Student: The target is a DUF4468 domain-containing protein from a Flavobacteriales bacterium.

Target sequence: MRFIALMLIASIPFAVMAQKKKDELSWPAMEVDSKSNLITYSEVPEVANVSAQELYDRAMKWGSGHYKNFAEKLRKQDKENGEMEIFARFPFYAYDKKGNKTTSQQGLAQYTMTIKFRDGRYKYTVTDLNFKASSYQPLEAWLDREDPNAENHSYYLTDIDAEIRNTINSMKEAISKADEKSSDDW

Starting minibinder: MVPDFTFSFTIPVDEELAERIAREFEARGITAKLYPARNGDRRWYYFRLRFPDGVYASLWLYVR

Folding the sequences together gives this model.
């Protein structure tokens, strides 16, 4: 009785500290698709008066400038049907106990981006987010805010979300631009 | 958190069977969180398992 009560009482400050820290964590606004239950970024941007084939070519040009060795990232390259699939990885870094980002690589995040083109618009979908270690772990496991490692997961997801959104914004900017003006312009 | 044990199997499994497996773990007092995952044409079901004694395991069921 007394020893059980002492152990329960001694654990209260630790539990309170853990709960307070979890309540202070900042989490990225990552959407989970209700059908697949996967973290998913998706949009159908419009680009008026640009053919599907031209949109595809702009995306290929963007990818060649954005990725090192872009050809190695392309899982599907189907200009005839206006479809491409990109598989890419990027590092994320460990955080110290003070919450500061370090230069020590914690791992590689990976994603699949599918882009489908139609005249005047395209649909991108970024999903299949995984952490590569000895085996692949889906990043959806890191959405559990009750996990004992939630603090680190919140840091990693914040950085990963920022990198994915930066990639998407870079792509959208490039696809929205017209080609360079002709040098024959009077 | 690093799991105490990791397991992987390649079996004929779909979402319905994976959910049934999760319920079987729960019936035995093992907390099971199920995460479907994909990489290209490959699919698998990732389980995070927490046993009553606090042991933590990760389980991958790769779709055959």
């Amino acid at each position: 009785m007394r020893f059980i009560a002492l152990m329960l009482i001694a654990s209260i400050p630790f539990a309170v500290m853990a709960q307070k820290k979890k309540d202070e964590l900042s989490w990225p606004a990552m959407e989970v698709d209700s059908k697949s239950n996967l973290i998913t970024y998706s949009e159908v941007p419009e680009v008026a008066n640009v053919s599907a084939q031209e949109l595809y070519d702009r995306a290929m040009k963007w990818g060649s400038g954005h990725y090192k060795n872009f050809a190695e990232k392309l899982r599907k390259q189907d200009k005839e049907n206006g479809e491409m699939e990109i598989f890419a990885r990027f590092p994320f870094y460990a955080y110290d106990k003070k919450g500061n980002k370090t230069t020590s690589q914690q791992g590689l995040a990976q994603y699949t981006m599918t882009i489908k083109f139609r005249d005047g618009r395209y649909k991108y979908t970024v999903t299949d987010l995984n952490f590569k270690a000895s085996s692949y772990q889906p990043l959806e496991a890191w959405l559990d805010r009750e996990d004992p490692n939630a603090e680190n997961h919140s840091y990693y997801l914040t950085d990963i979300d920022a990198e994915i959104r930066n990639t998407i914004n870079s792509m959208k900017e490039a696809i929205s631009k017209a080609d360079e003006k002709s040098s024959d312009d009077w | 958190m690093v799991p105490d044990f990791t397991f992987s199997f390649t079996i004929p499994v779909d979402e319905e069977l994976a959910e049934r497996i999760a319920r079987e773990f729960e019936a035995r007092g093992i907390t099971a969180k199920l995460y479907p995952a994909r990489n290209g044409d490959r699919r698998w079901y990732y389980f995070r398992l927490r046993f009553p004694d606090g042991v933590y395991a990760s389980l991958w069921l790769y779709v055959r």

Tutor: Every structure and binding outcome here comes from prediction, and none from measurement.

Student: The binder's Arg48, on strand 3, forms a salt bridge with the target's Asp147 and a hydrogen bond to its Ala141 backbone. What does R48Q do to the predicted strength of the complex?

Tutor: It weakens it, so the starting sequence remains the working design. The mutant has no reliable pose, though glutamine's shorter reach and lack of charge are plausible causes.

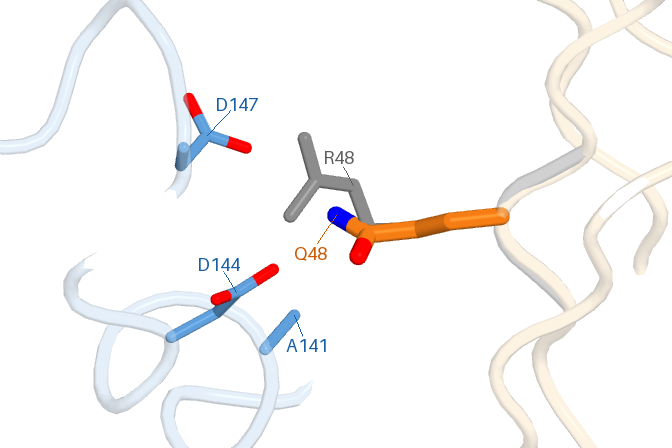
R48Q overlaid on the earlier pose near target Ala141, Asp144 and Asp147, with the old side chain gray, the new one orange and target residues blue. In every panel, a dashed line is a polar contact in that particular model; a bond that most other predictions lack is treated as absent in the text.

Student: The binder's Trp44, on the same strand, rests against target Asn130 and Tyr136. Is W44Y predicted to be a stronger binder or a weaker one?

Tutor: A much stronger one, and it becomes the working design. Tyr44 hydrogen-bonds to target Asn130 and packs against Pro138. Binder Tyr35 also reaches Pro138, while binder Asn39 trades target Arg75 and Phe87 for Gln110 and Tyr136. The smaller ring may let this whole face settle better.

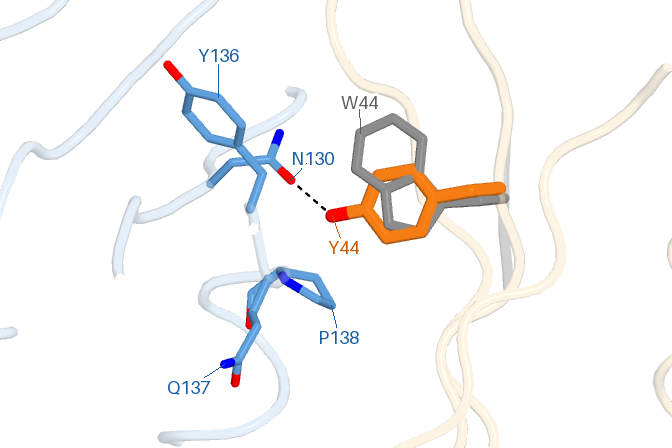
W44Y beside target Asn130, Tyr136, Gln137 and Pro138.

Student: Further along, binder Tyr46 hydrogen-bonds to target Gln137 and lies against it and Pro138. Would Y46F be a stronger or a weaker candidate?

Tutor: Stronger, the prediction suggests, so it is carried forward. Phe46 keeps the packing and adds target Ala141. The binder shifts, and its Tyr56 replaces its Met1 against target Pro148. A plain ring probably suits the nonpolar proline and alanine better.

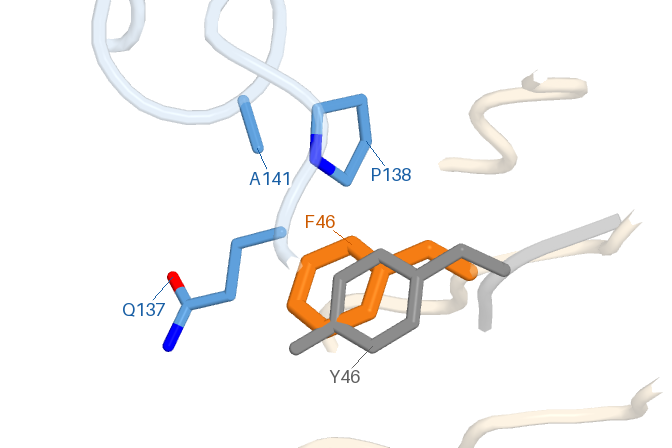
Y46F with target Gln137, Pro138 and Ala141.

Student: On strand 2, binder Lys33 leans on target Asp144 and forms a salt bridge with it. Is binding predicted to be better with K33A?

Tutor: No, far worse, and Lys33 stays. Alanine makes no lasting contact. The pose moves, separating binder Phe46 from target Ala141 and binder Tyr56 from target Pro148. Binder Arg48 picks up Asp144, but the lysine's charge and reach seem needed to anchor this edge.

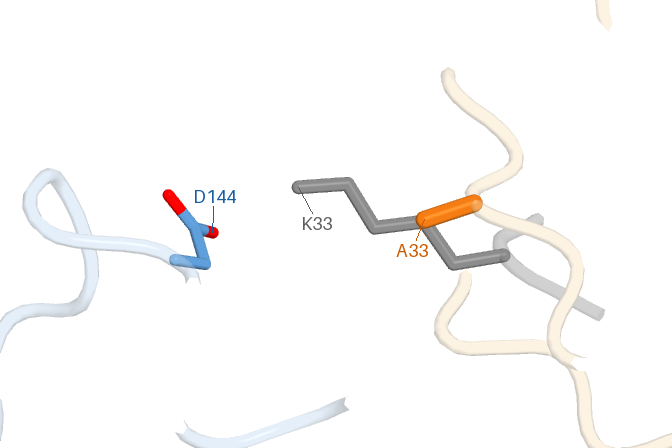
K33A opposite target Asp144.

Student: Binder Pro36, also on strand 2, only grazes target Leu38. Would you expect P36F to loosen the hold?

Tutor: Yes, the predicted hold loosens, so proline stays. The pose shifts, yet phenylalanine still only brushes Leu38. The contacts don't explain the loss; perhaps proline's rigidity helps shape the strand.

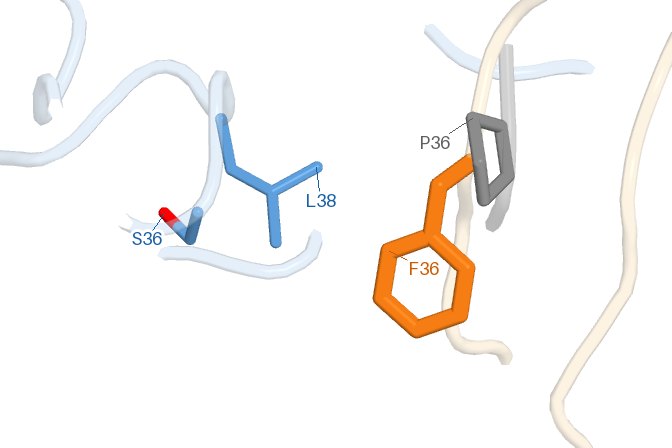
P36F near target Ser36 and Leu38.

Student: Binder Asn39, on that strand, hydrogen-bonds to target Gln110 and touches Tyr136. What does N39Q do to the modelled complex?

Tutor: It weakens it and is dropped. Gln39 still meets Tyr136 but loses the bond to Gln110. The longer side chain may be awkward to fit here.

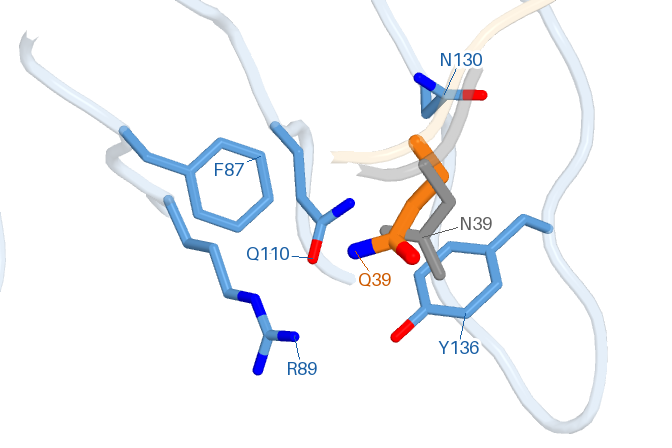
N39Q among target Phe87, Arg89, Gln110, Asn130 and Tyr136.

Student: Binder Tyr44 now hydrogen-bonds to target Asn130 and packs against Tyr136 and Pro138. Is Y44F computed to bind more strongly or more weakly than the working design?

Tutor: Neither; it is about equivalent, and tyrosine is retained. Phe44 keeps the packing without the hydrogen bond. That suggests the earlier gain over tryptophan owes more to ring size than to the hydroxyl.

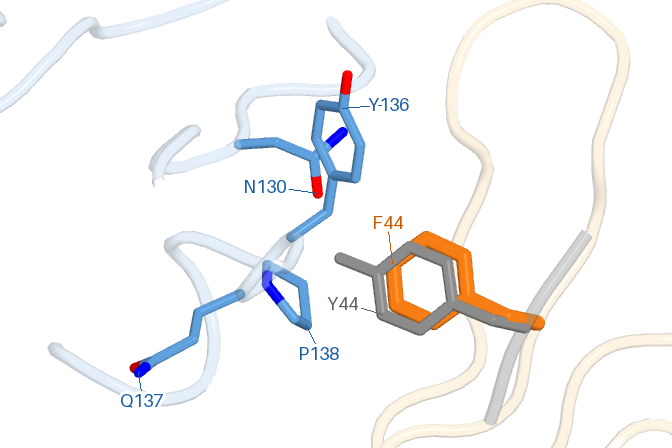
Y44F against target Asn130, Tyr136, Gln137 and Pro138.

Student: In a binder loop, Asp41 forms a salt bridge with target Arg75. Would D41E make a stronger or a weaker candidate?

Tutor: Neither, as modelled, so Asp41 stays. Glutamate has no consistent target contact, which implies the bridge contributes little. Exposed ion pairs often do, since water competes for both charges.

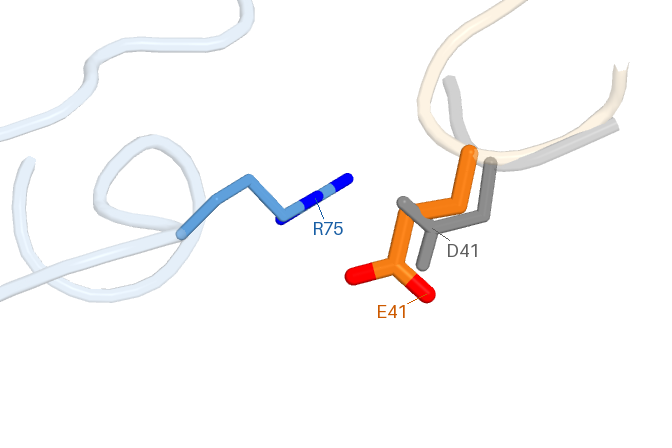
D41E near target Arg75.

Student: On strand 4, binder Trp60 lies against target Ser135 and Gln137 and hydrogen-bonds to the Tyr136 backbone. Does W60T improve predicted binding?

Tutor: Yes, and it joins the working design. Thr60 keeps a bond to that backbone. The pose shifts: binder Tyr62 also bonds to it, and binder Tyr44 gains packing against target Asn130 and Gln137. Removing the bulky ring probably lets these neighbours move in.

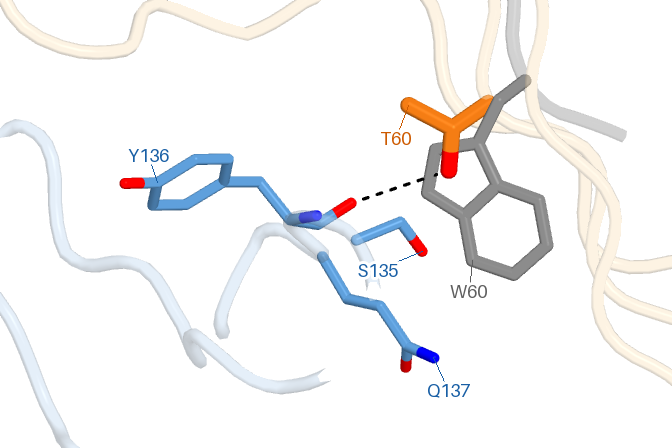
W60T beside target Ser135, Tyr136 and Gln137.

Student: One mutant combines E15Q, E26R and N39A. The binder's two glutamates, on helix 1, have no steady target contact, while its Asn39 still meets target Gln110 and Tyr136. Would you expect this set to loosen the hold?

Tutor: No, the predicted hold tightens, and all three are carried forward. Gln15 and Arg26 make no steady contact either. Ala39 gives up the Gln110 bond and nestles against target Phe87 and Tyr136. A methyl group may fit between those rings better than an amide, but the helix replacements also change the binder's charge, so no single replacement earns the credit.

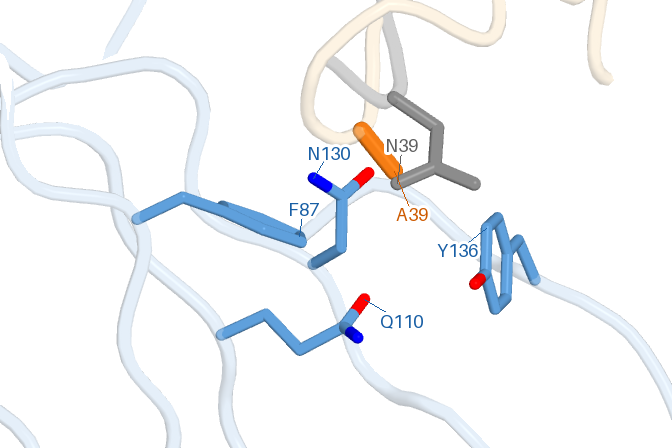
N39A with target Phe87, Gln110, Asn130 and Tyr136.

Student: Binder Arg48 still has its salt bridge to target Asp147. What does R48M do to the computed binding strength?

Tutor: It lowers it, so arginine stays. Met48 hardly reaches Asp147. Methionine is long and flexible, but presumably a poor substitute because it cannot pair with a carboxylate.

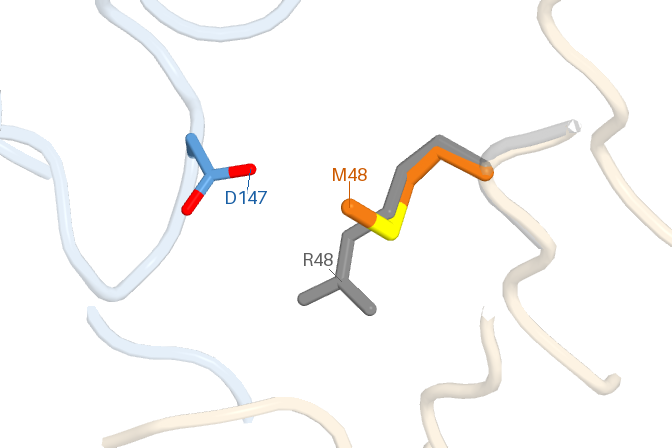
R48M near target Asp147, with the old binder overlaid on the new pose.

Student: Binder Thr60 hydrogen-bonds to the backbone of target Tyr136. Is T60E predicted to be a stronger binder or a weaker one?

Tutor: A far weaker one, and it is set aside. Glu60 bonds to target Ser135 instead, and binder Tyr44 loses its packing against target Gln137. Tryptophan and threonine can both donate a hydrogen bond to a backbone carbonyl. Charged glutamate cannot, and would likely be repelled by it.

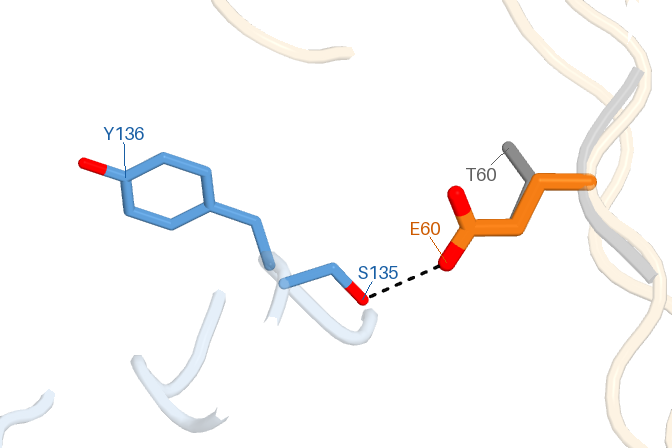
T60E by target Ser135 and Tyr136, with the old binder overlaid on the new pose.

Student: Binder Arg38, on strand 2, touches target Asp128, and its backbone hydrogen-bonds to target Asn130. Would R38Q be a stronger or a weaker candidate?

Tutor: It looks equivalent in the prediction, so Arg38 remains. Gln38 loses the Asp128 contact but keeps the backbone bond, which needs no particular side chain. The charge appears dispensable.

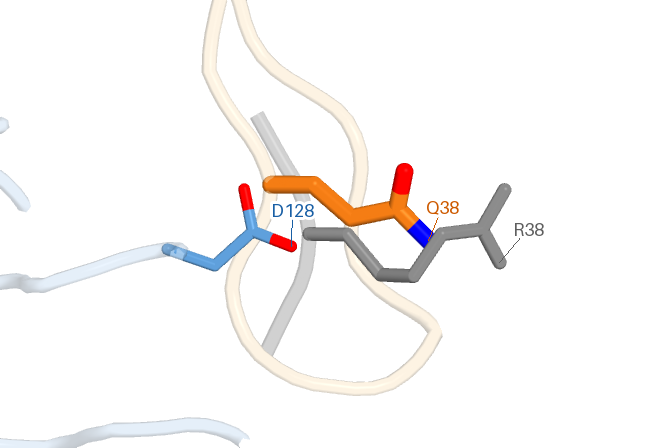
R38Q near target Asp128.

Student: Binder Tyr44 now packs against target Asn130, Tyr136, Gln137 and Pro138, with hydrogen bonds to Asn130 and the Gln137 backbone. Is modelled binding better with Y44D?

Tutor: No, much worse, and Tyr44 stays. No dependable pose emerges, so new contacts can't be read. A short, charged aspartate probably cannot fill the space that tyrosine or phenylalanine covers.

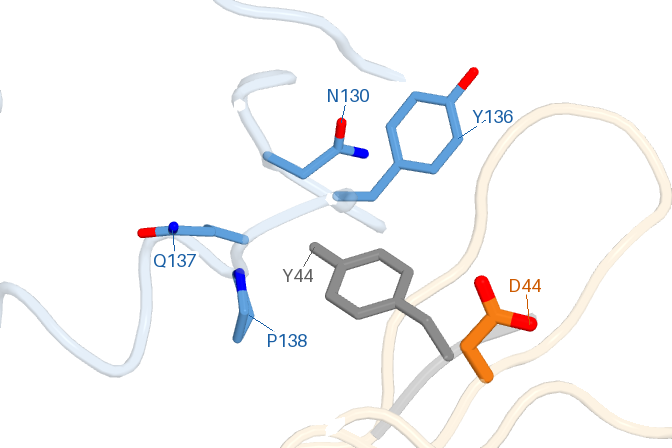
Y44D with target Asn130, Tyr136, Gln137 and Pro138.

Student: R48K keeps a positive charge where binder Arg48 pairs with target Asp147. Would you expect it to loosen the hold?

Tutor: Yes, the computed hold loosens, and the working design is unchanged. Lys48 pairs with target Asp144 and Asp147 and bonds to the Ala141 backbone. Binder Met1 and Lys33 gain contacts too, but binder Thr60 loses its bond to target Tyr136. The contacts don't fully explain this. With glutamine, methionine and lysine all falling short, arginine's shape may matter along with its charge.

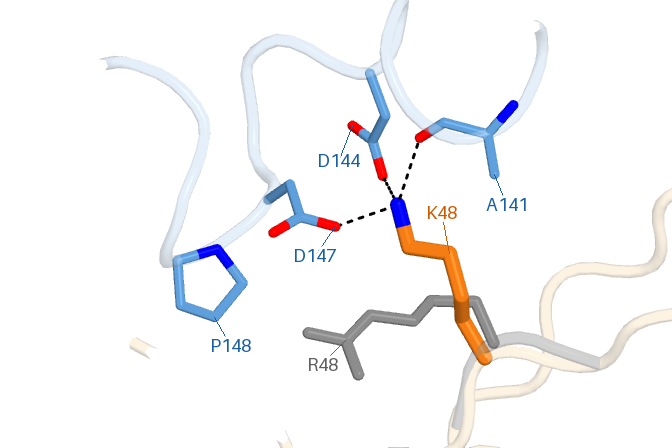
R48K among target Ala141, Asp144, Asp147 and Pro148.

Student: Binder Tyr62, on strand 4, packs against target Tyr136 and hydrogen-bonds to its backbone. What does Y62I do to predicted binding?

Tutor: Nothing notable, so Tyr62 is kept. Ile62 preserves the packing without the bond, and binder Ser8 gains a hydrogen bond to target Ser135. Nonpolar contact may suffice here, or the new bond may compensate.

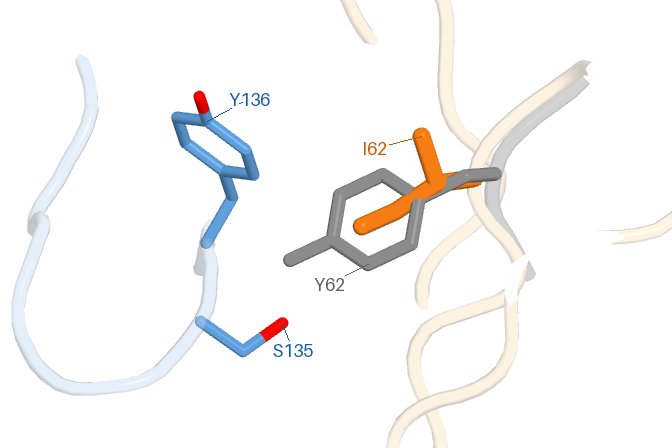
Y62I beside target Ser135 and Tyr136.

Student: Binder Arg42, on strand 3, just skims target Tyr136. Is R42H expected to be a stronger binder or a weaker one?

Tutor: Neither; predicted binding is much the same, and Arg42 stays. His42 has no persistent target contact, and there was probably little to lose.

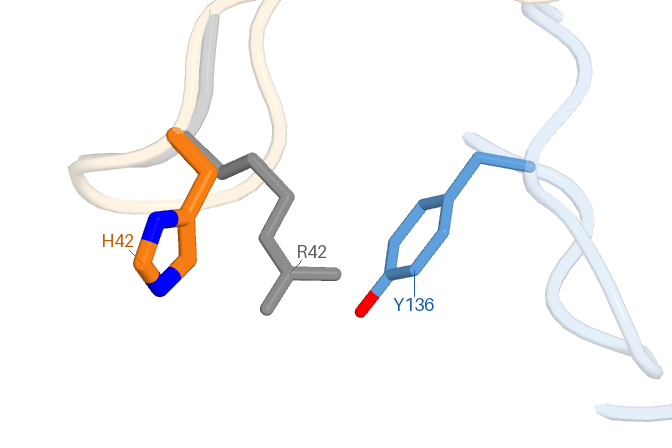
R42H near target Tyr136.

Student: Which design comes out best overall?

Tutor: The one carrying W44Y, Y46F, W60T, E15Q, E26R and N39A. It is predicted to bind far better than the start, with a confidently modelled interface.

Its sequence: MVPDFTFSFTIPVDQELAERIAREFRARGITAKLYPARAGDRRYYFFRLRFPDGVYASLTLYVR

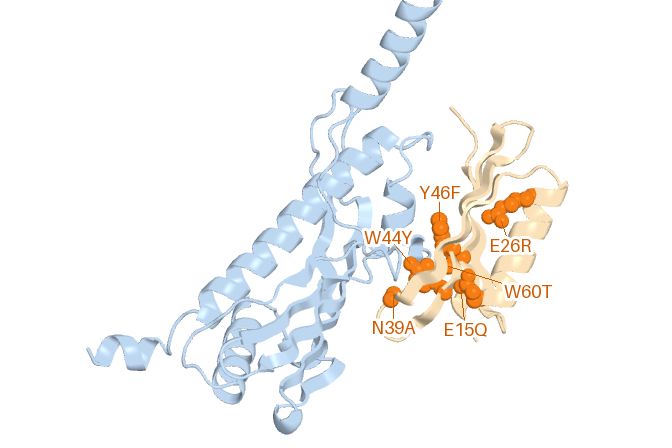
The whole final complex, with the target pale blue, the binder pale orange and side chains that differ from the start as orange spheres.

Student: So what does this target want from a binder?

Tutor: The predictions favor a sheet laid over the target's Tyr136, Gln137, Pro138 and Ala141. On the binder, that means tyrosine or phenylalanine at 44 and phenylalanine at 46, with Tyr35 and Ala37 also covering target Pro138. Position 60 does best with a small hydrogen-bond donor, threonine, facing the target's Tyr136 backbone. Lys33 and Arg48 supply positive partners for target Asp144 and Asp147. Alanine at binder position 39 suits target Phe87 and Tyr136, though its benefit is not isolated. Binder positions 38, 41, 42 and 62 tolerate the replacements tried.

The predictions argue against acidic side chains or tryptophan at 44 and 60, glutamine at 39, phenylalanine in place of Pro36, and giving up Lys33 or Arg48, even when lysine preserves the arginine's charge.